# Nanobody substitutions against a bacterial HIT family protein

Target, a bacterial HIT family protein: MDCIFCNIIKGDSAAEILYRDDKVISFLDIRPVNLGHTLVVPIEHHSNFEEMPDDLLAYMFPVLRDISVAVKKGTGAEGFNVICNNGKTAGQTVFHCHYHIIPRFDSDLIRYKIDFKSYSREELNHYGNLIRNSLRNNNG

Starting nanobody, numbered sequentially along the chain: QLQLVESGGGLVQAGGSMRLSCAASGSIEPYNMGWHRQAPGKQRELVAAILLSRIIYDDSVKGRFTISRDNTKNTVYLQMNSLKVEDTAVYYCARVNYRGGTADYWGQGTQVTVSS

Co-folded model of the target and the binder:
């Protein structure tokens, strides 16, 4: 078993555990973007968000919200990000689904290089249709 | 191995008060904790749970019962006021899921008897 999160869940690897129940565990990220950077992780191993069962998703999101509020309050953060990276291209490095909670401060050094795109009217409608067609044809 | 030991039960007259305690053998800080009860001939039911930022009470005890915890003592409390004969049950301390209804560790239970 090469999953570091599964090892933490089993107690085979150390972590600063903040919360645990039979479905969800939460612990600090050891390579934090800002101090207090927290992970929220299903006990069951699912590779990414799209693999997550409906009932587990419904269970996890209130827990994620409550832990996010605790992270913000406890660190004195002015805001926070909730991020789930799916796929290597999106920055996923551990293929056990997890949500990052990153406390944010006006003074933090996190910087994004974003080249915002714009649509023509035709492009807007086209991308809308592509996604709607995929939703109508999604059988699983 | 988490062990949970309840205390504080006994006989009380209706309208009275009673405080239950649950001592845990280890840290309870990362866990959700709760109280369930089982009246004679009935199924075990949730009474109160103390979760992350939320506390849940069964409708039948709201305003009368208060759950609390002391993580430094690894102890959970249930303050029961304005007791009714219908509150007669064995009360169980539990480590519960986020919704309070399912538990993976139970205490042995403590009898609460409310006399009229």
């Amino acid at each position: 078993m090469d999953c570091i999160f599964c090892n933490i869940i089993k107690g085979d690897s150390a972590a600063e555990i903040l919360y645990r129940d039979d479905k969800v565990i939460s612990f600090l990220d050891i390579r934090p973007v800002n101090l207090g950077h927290t992970l929220v992780v299903p006990i069951e191993h699912h590779s990414n968000f799209e693999e997550m069962p409906d009932d587990l998703l419904a269970y996890m999101f209130p827990v994620l919200r409550d832990i996010s509020v605790a992270v913000k309050k406890g660190t004195g953060a002015e805001g926070f990000n909730v991020i789930c990276n799916n796929g290597k291209t999106a920055g996923q490095t551990v293929f056990h689904c997890h949500y990052h909670i990153i406390p944010r401060f006006d003074s933090d050094l996190i910087r994004y290089k974003i080249d915002f795109k714009s649509y023509s009217r035709e492009e807007l409608n086209h991308y809308g249709n592509l996604i709607r067609n995929s939703l109508r044809n999604n059988n699983g | 191995q988490l062990q949970l030991v309840e205390s504080g039960g006994g006989l009380v007259q209706a309208g009275g008060s009673m405080r239950l305690s649950c001592a845990a053998s280890g840290s309870i800080e990362p866990y959700n904790m709760g109280w369930h009860r089982q009246a004679p001939g009935k199924q075990r039911e949730l009474v109160a749970a103390i979760l992350l930022s939320r506390i849940i009470y069964d409708d039948s005890v709201k305003g009368r019962f208060t759950i609390s915890r002391d993580n430094t003592k690894n102890t959970v409390y249930l303050q029961m006021n304005s007791l009714k004969v219908e509150d007669t049950a064995v009360y169980y301390c539990a480590r519960v899921n986020y919704r309070g209804g399912t538990a993976d560790y139970w205490g042995q239970g403590t009898q609460v008897t409310v006399s009229s």

Every structure and binding effect here is a computer prediction, not a measurement.

## CDR3 and the target helix

Does R99I reduce the binder's affinity for the target? Yes, predicted affinity falls below that of the starting design, which remains the reference. Binder Arg99 only grazes target Ala58 and Tyr59, yet the isoleucine candidate cannot be placed reliably on the target. Such light contacts do not explain the loss.

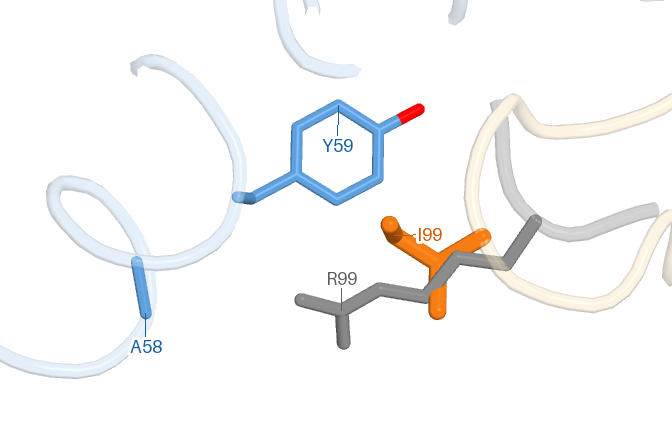
R99I beside target Ala58 and Tyr59, with the old side chain in gray, the new one in orange and target residues in blue. Only one of the repeated predictions is pictured each time, with dashes for its possible hydrogen bonds; only those that persist from model to model count as bonds in the text.

Does Y98I bring about stronger binding than that of the reference? No, predicted binding weakens greatly. Binder Tyr98 lies against target Tyr59, Pro62 and Val63, with a backbone hydrogen bond to Tyr59 and another hydrogen bond to Asp66. With isoleucine, no dependable complex emerges. This shorter, nonpolar side chain probably cannot both cover the hydrophobic patch and reach the carboxylate.

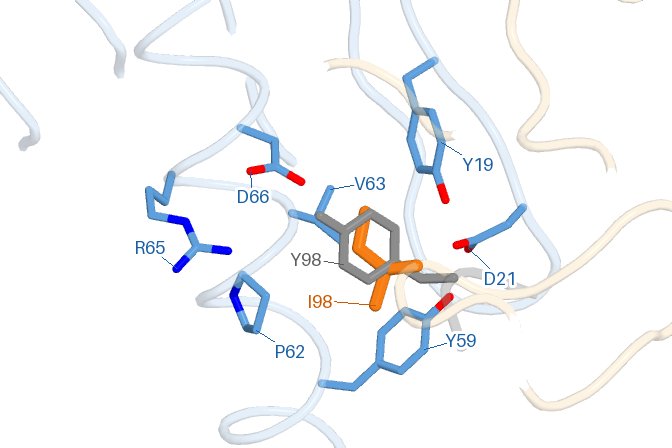
Y98I among target residues including Tyr59, Pro62, Val63 and Asp66.

## CDR1 and the target strand

Which way does binding move with P30K? Sharply downward, according to the prediction. Binder Pro30 rests on target Tyr19 and forms a backbone-to-backbone hydrogen bond with target Arg20, whereas the lysine candidate has no well-defined binding mode. Proline's rigid ring may hold the loop in shape for this pairing, which a flexible lysine would do less well.

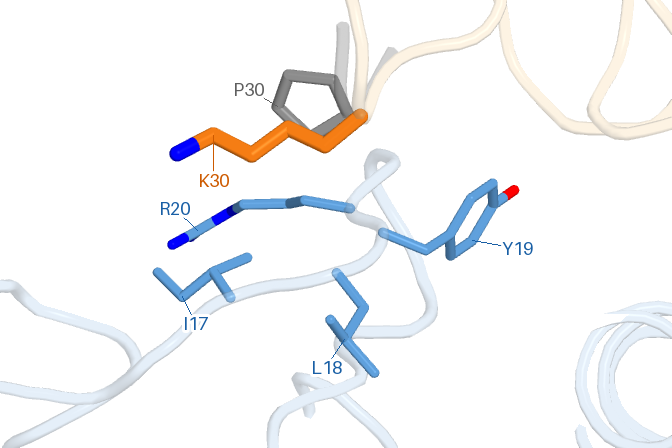
P30K beside target Ile17, Leu18, Tyr19 and Arg20.

## CDR2 and target Asp66

Does R54Y lower affinity for the target? Yes, it lowers the computed affinity. Binder Arg54 forms a salt bridge with target Asp66, although it also sits near the positive charge of target Arg65. Tyrosine removes both the attraction and the repulsion, and leaves the binder's placement uncertain. The salt bridge seems to be worth more than the repulsion costs.

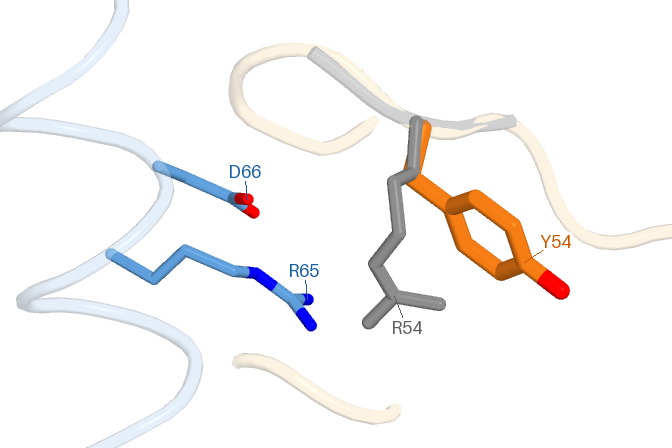
R54Y beside target Arg65 and Asp66.

Does S53N give stronger binding than the reference? Yes, stronger binding is predicted, and this candidate becomes the reference. Binder Ser53 scarcely reaches target Asp66, while Asn53 packs against it and forms a hydrogen bond. Binder Tyr98 also gains packing against that aspartate. Asparagine's extra length plausibly brings a hydrogen-bond donor within range of the carboxylate.

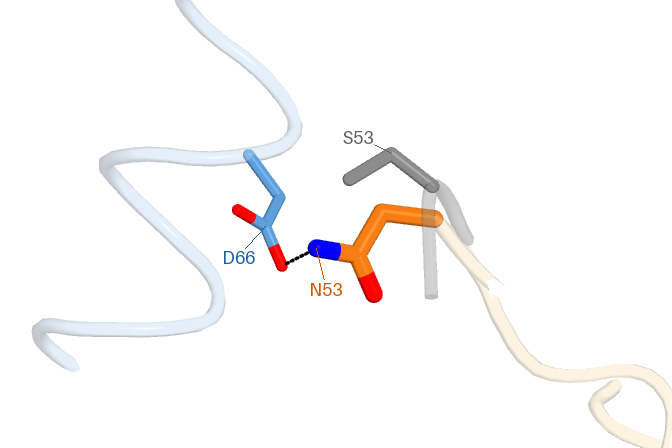
S53N beside target Asp66.

## Around target Tyr19 and Asp22

In which direction does N32W shift binding? Downward: modelled binding deteriorates severely. Binder Asn32, in CDR1, hydrogen-bonds to target Tyr19, and the tryptophan candidate yields no trustworthy arrangement of the two proteins. A bulky ring system probably cannot fit where the small amide makes its bond.

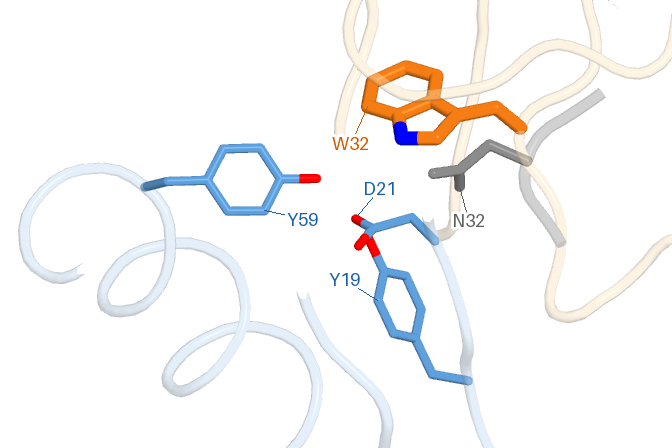
N32W beside target Tyr19, Asp21 and Tyr59.

Does N97Y reduce the binder's affinity? Yes, the predicted reduction is large. In the reference, binder Asn97 in CDR3 only brushes target Asp22 and Tyr59. The tyrosine candidate cannot be positioned with confidence, so the cause is unclear, though the ring may crowd the interface or distort the loop. A lightly contacting residue does not necessarily have room to grow.

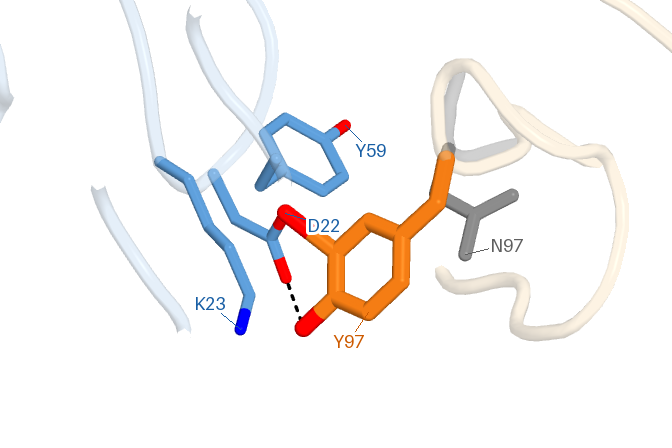
N97Y beside target Asp22, Lys23 and Tyr59.

Does R99G/D104S bring about stronger binding? Yes, computed binding strengthens, and both substitutions join S53N in the reference. Binder Gly99 makes no lasting target contact, but Ser104 hydrogen-bonds to target Asp22, which binder Asp104 hardly touched. Binder Asn97 now packs against Asp22 and hydrogen-bonds to both its backbone and its side chain, while binder Asn53 loses its packing on target Asp66. Removing a negative charge may let CDR3 approach Asp22, but this candidate alone cannot divide the credit between the two substitutions.

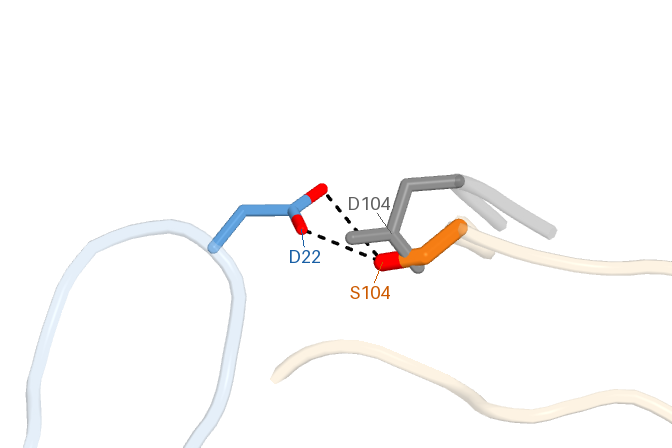
D104S beside target Asp22.

## CDR3 and CDR1 at the rim of the interface

Which way, if any, does G101N move binding? Neither way: predicted binding is about the same, and the reference keeps Gly101. Neither glycine nor asparagine at this binder position keeps in contact with the target, so the added amide apparently finds no partner.

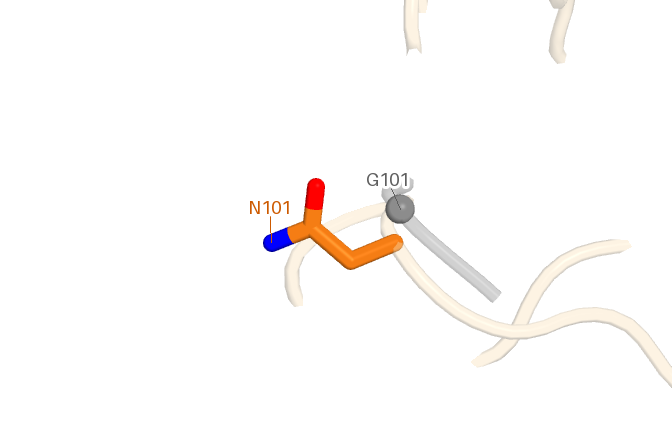
G101N, with no target residue close enough to be drawn.

Does S104D reduce affinity? Yes, predicted affinity drops. Restoring the binder's aspartate removes the hydrogen bond from position 104 to target Asp22, along with the bond from binder Asn97 to that residue's backbone. Binder Arg54 loses its salt bridge to target Asp66 and its proximity to Arg65, while binder Asn53 regains packing on Asp66. Because Gly99 stays in place, this candidate isolates an advantage of serine over aspartate, plausibly because two neighboring carboxylates repel.

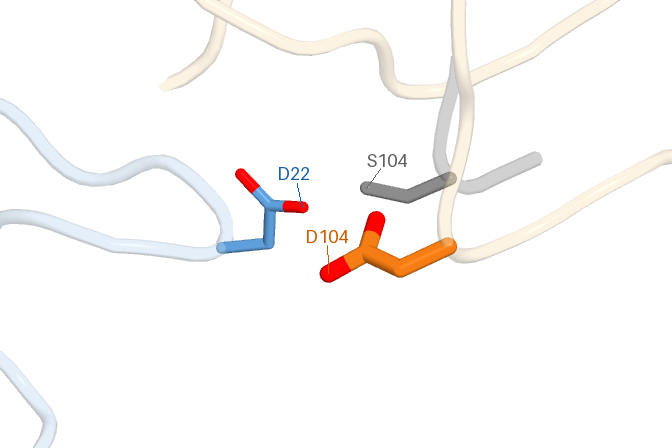
S104D beside target Asp22.

Does Y31W/S104T bind more strongly than the reference? No, binding is predicted to weaken. Binder Trp31 keeps the packing that Tyr31 makes on target Arg20 and extends it to Asp21. Binder Thr104 presses against target Asp22 but lacks serine's hydrogen bond. The lost bond may outweigh the added packing, although either substitution could be responsible.

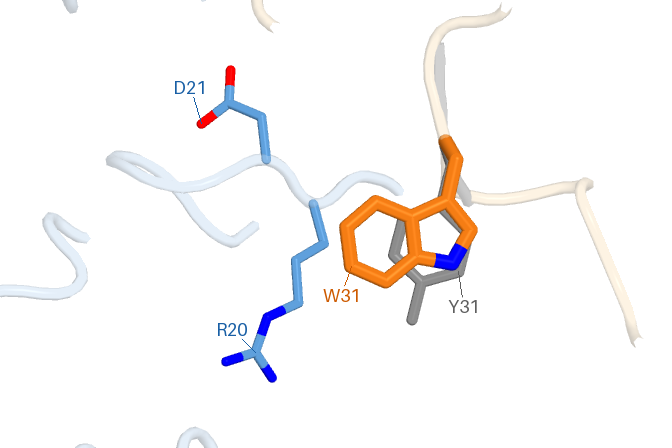
Y31W beside target Arg20 and Asp21.

In which direction, if any, does binding change with G99P? There is no clear change in the prediction, so Gly99 stays. Neither residue holds a contact with the target. Glycine and proline differ widely in backbone freedom, which suggests that flexibility at this binder position matters little.

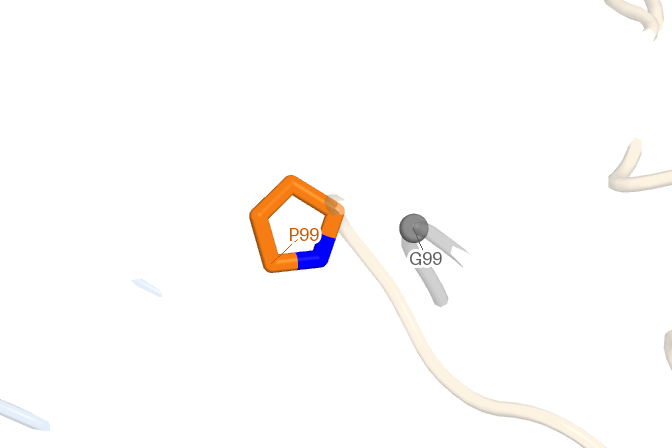
G99P, with no target residue near enough to be shown.

## The hydrophobic patch and its surroundings

Does N32Y/Y98R lower the binder's affinity? Yes, modelled affinity falls steeply. In the reference, binder Asn32 packs against and hydrogen-bonds to target Tyr19, while binder Tyr98 spans target Tyr59, Pro62, Val63 and Asp66. Replacing both leaves no convincing bound structure. Extra bulk at 32 and the loss of the ring at 98 could each contribute, but their effects are not separated here.

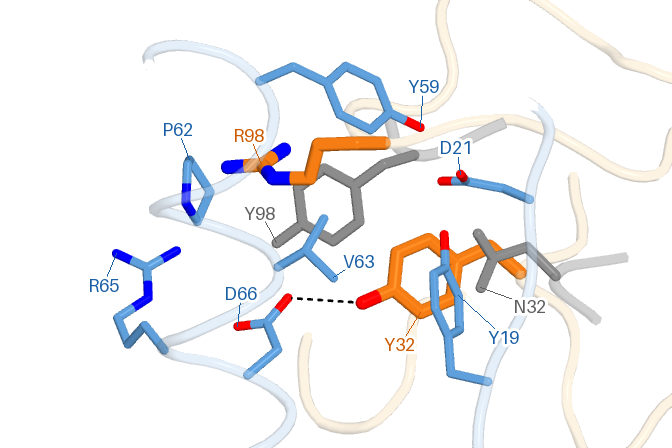
N32Y/Y98R among target residues including Tyr19, Tyr59, Pro62, Val63 and Asp66.

Does L51V bring about stronger binding? Yes, stronger binding is computed, and Val51 is carried into the reference. Neither leucine nor valine at this CDR2 position makes a persistent target contact, so direct contacts do not account for the gain. The smaller side chain might adjust how the loop presents its neighbor, binder Leu52.

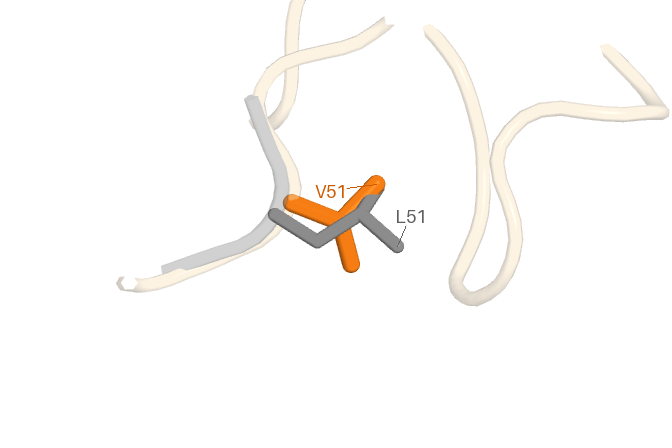
L51V, with no target residue close enough to be drawn.

Which way does binding go with Y98R alone? Downward: predicted binding deteriorates. Binder Arg98 keeps the backbone hydrogen bond to target Tyr59, adds a bond to that residue's backbone, and still lies against Tyr59, Pro62 and Val63. However, tyrosine's packing and hydrogen bond with target Asp66 are gone, and binder Arg95 now sits near the like charge of target Arg20. Arginine's long chain seems to replace only part of what tyrosine does, and its positive charge does not secure a salt bridge with Asp66.

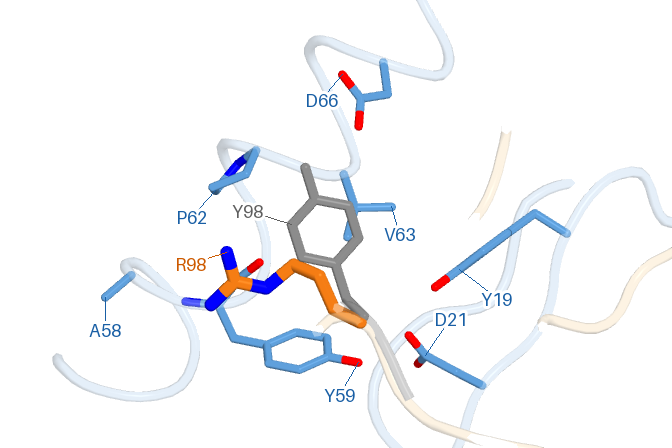
Y98R among target residues including Tyr59, Pro62, Val63 and Asp66.

## The target stretch from Arg20 to Asp22

Does S104D reduce affinity now that Val51 is present? Yes, it again reduces predicted affinity. Binder Ser104 only skims target Asp22 in this reference, and Asp104 holds no target contact at all. The larger change is at binder Asn97, which loses its packing and hydrogen bonds with Asp22. Serine's value may therefore lie less in its own bond than in letting Asn97 engage.

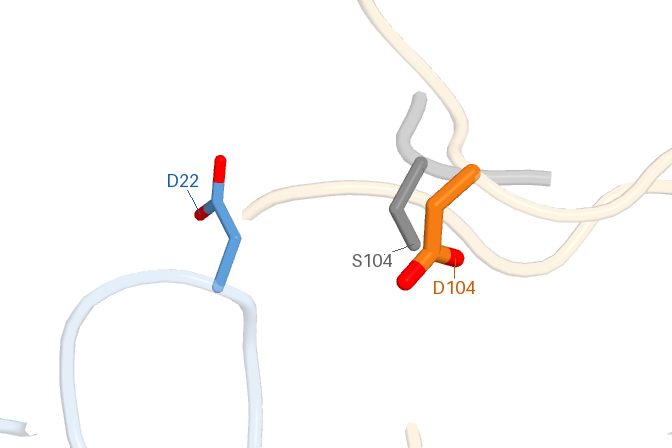
S104D beside target Asp22.

Does Y31E give stronger binding than the reference? No, predicted binding is far weaker. Binder Tyr31 lies against target Arg20, and the glutamate candidate has no reliably modelled position on the target. Although glutamate offers an opposite charge, the arginine appears better served by a flat aromatic surface.

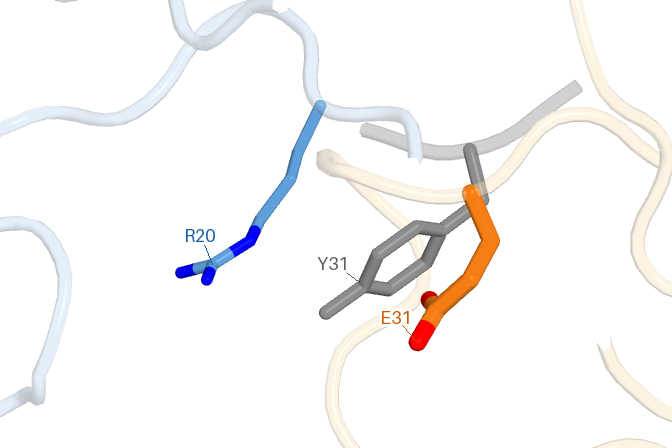
Y31E beside target Arg20, with the candidate laid onto the reference's pose.

## The whole interface

The best design is L51V/S53N/R99G/D104S. It is predicted to bind far better than the starting nanobody, and its interface is modelled with confidence.

Its sequence: QLQLVESGGGLVQAGGSMRLSCAASGSIEPYNMGWHRQAPGKQRELVAAIVLNRIIYDDSVKGRFTISRDNTKNTVYLQMNSLKVEDTAVYYCARVNYGGGTASYWGQGTQVTVSS

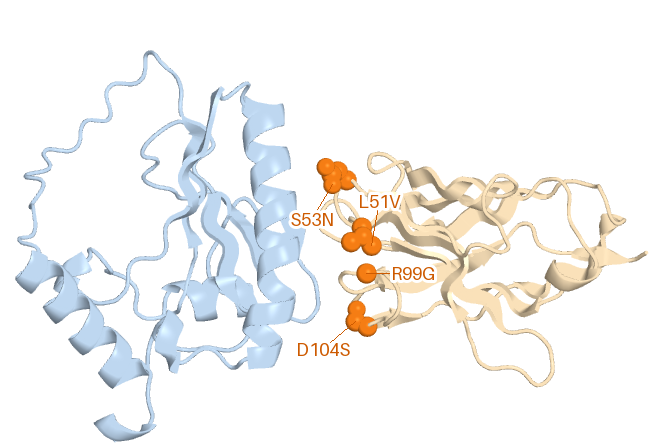
The final complex, with the target in pale blue, the binder in pale orange and the side chains that differ from the start as orange spheres.

## What this target wants from a binder

Along the target strand, the predictions favor keeping binder Pro30 for packing on Tyr19 and backbone pairing with Arg20, Tyr31 for an aromatic face against Arg20, and the small amide of Asn32 for a hydrogen bond to Tyr19.

On the target helix, they favor binder Tyr98, which covers Tyr59, Pro62 and Val63 while bonding to Asp66, and binder Arg54 for its salt bridge to Asp66. Binder Leu52, never varied, packs against target Tyr19, Val63, Asp66 and Ile67. Valine at 51 and asparagine at 53 are preferred on either side of it, though neither is a main contact in the final complex.

At target Asp22, they favor binder Asn97 as the hydrogen-bonding partner, supported by a small, neutral serine at 104. Binder positions 99 and 101 allow some freedom, with glycine or proline at 99 and glycine or asparagine at 101, although isoleucine at 99 fares worse than arginine.

The predictions argue against bulky rings at binder positions 32 and 97, negative charge at 31 and 104, and giving up Pro30, Arg54 or Tyr98.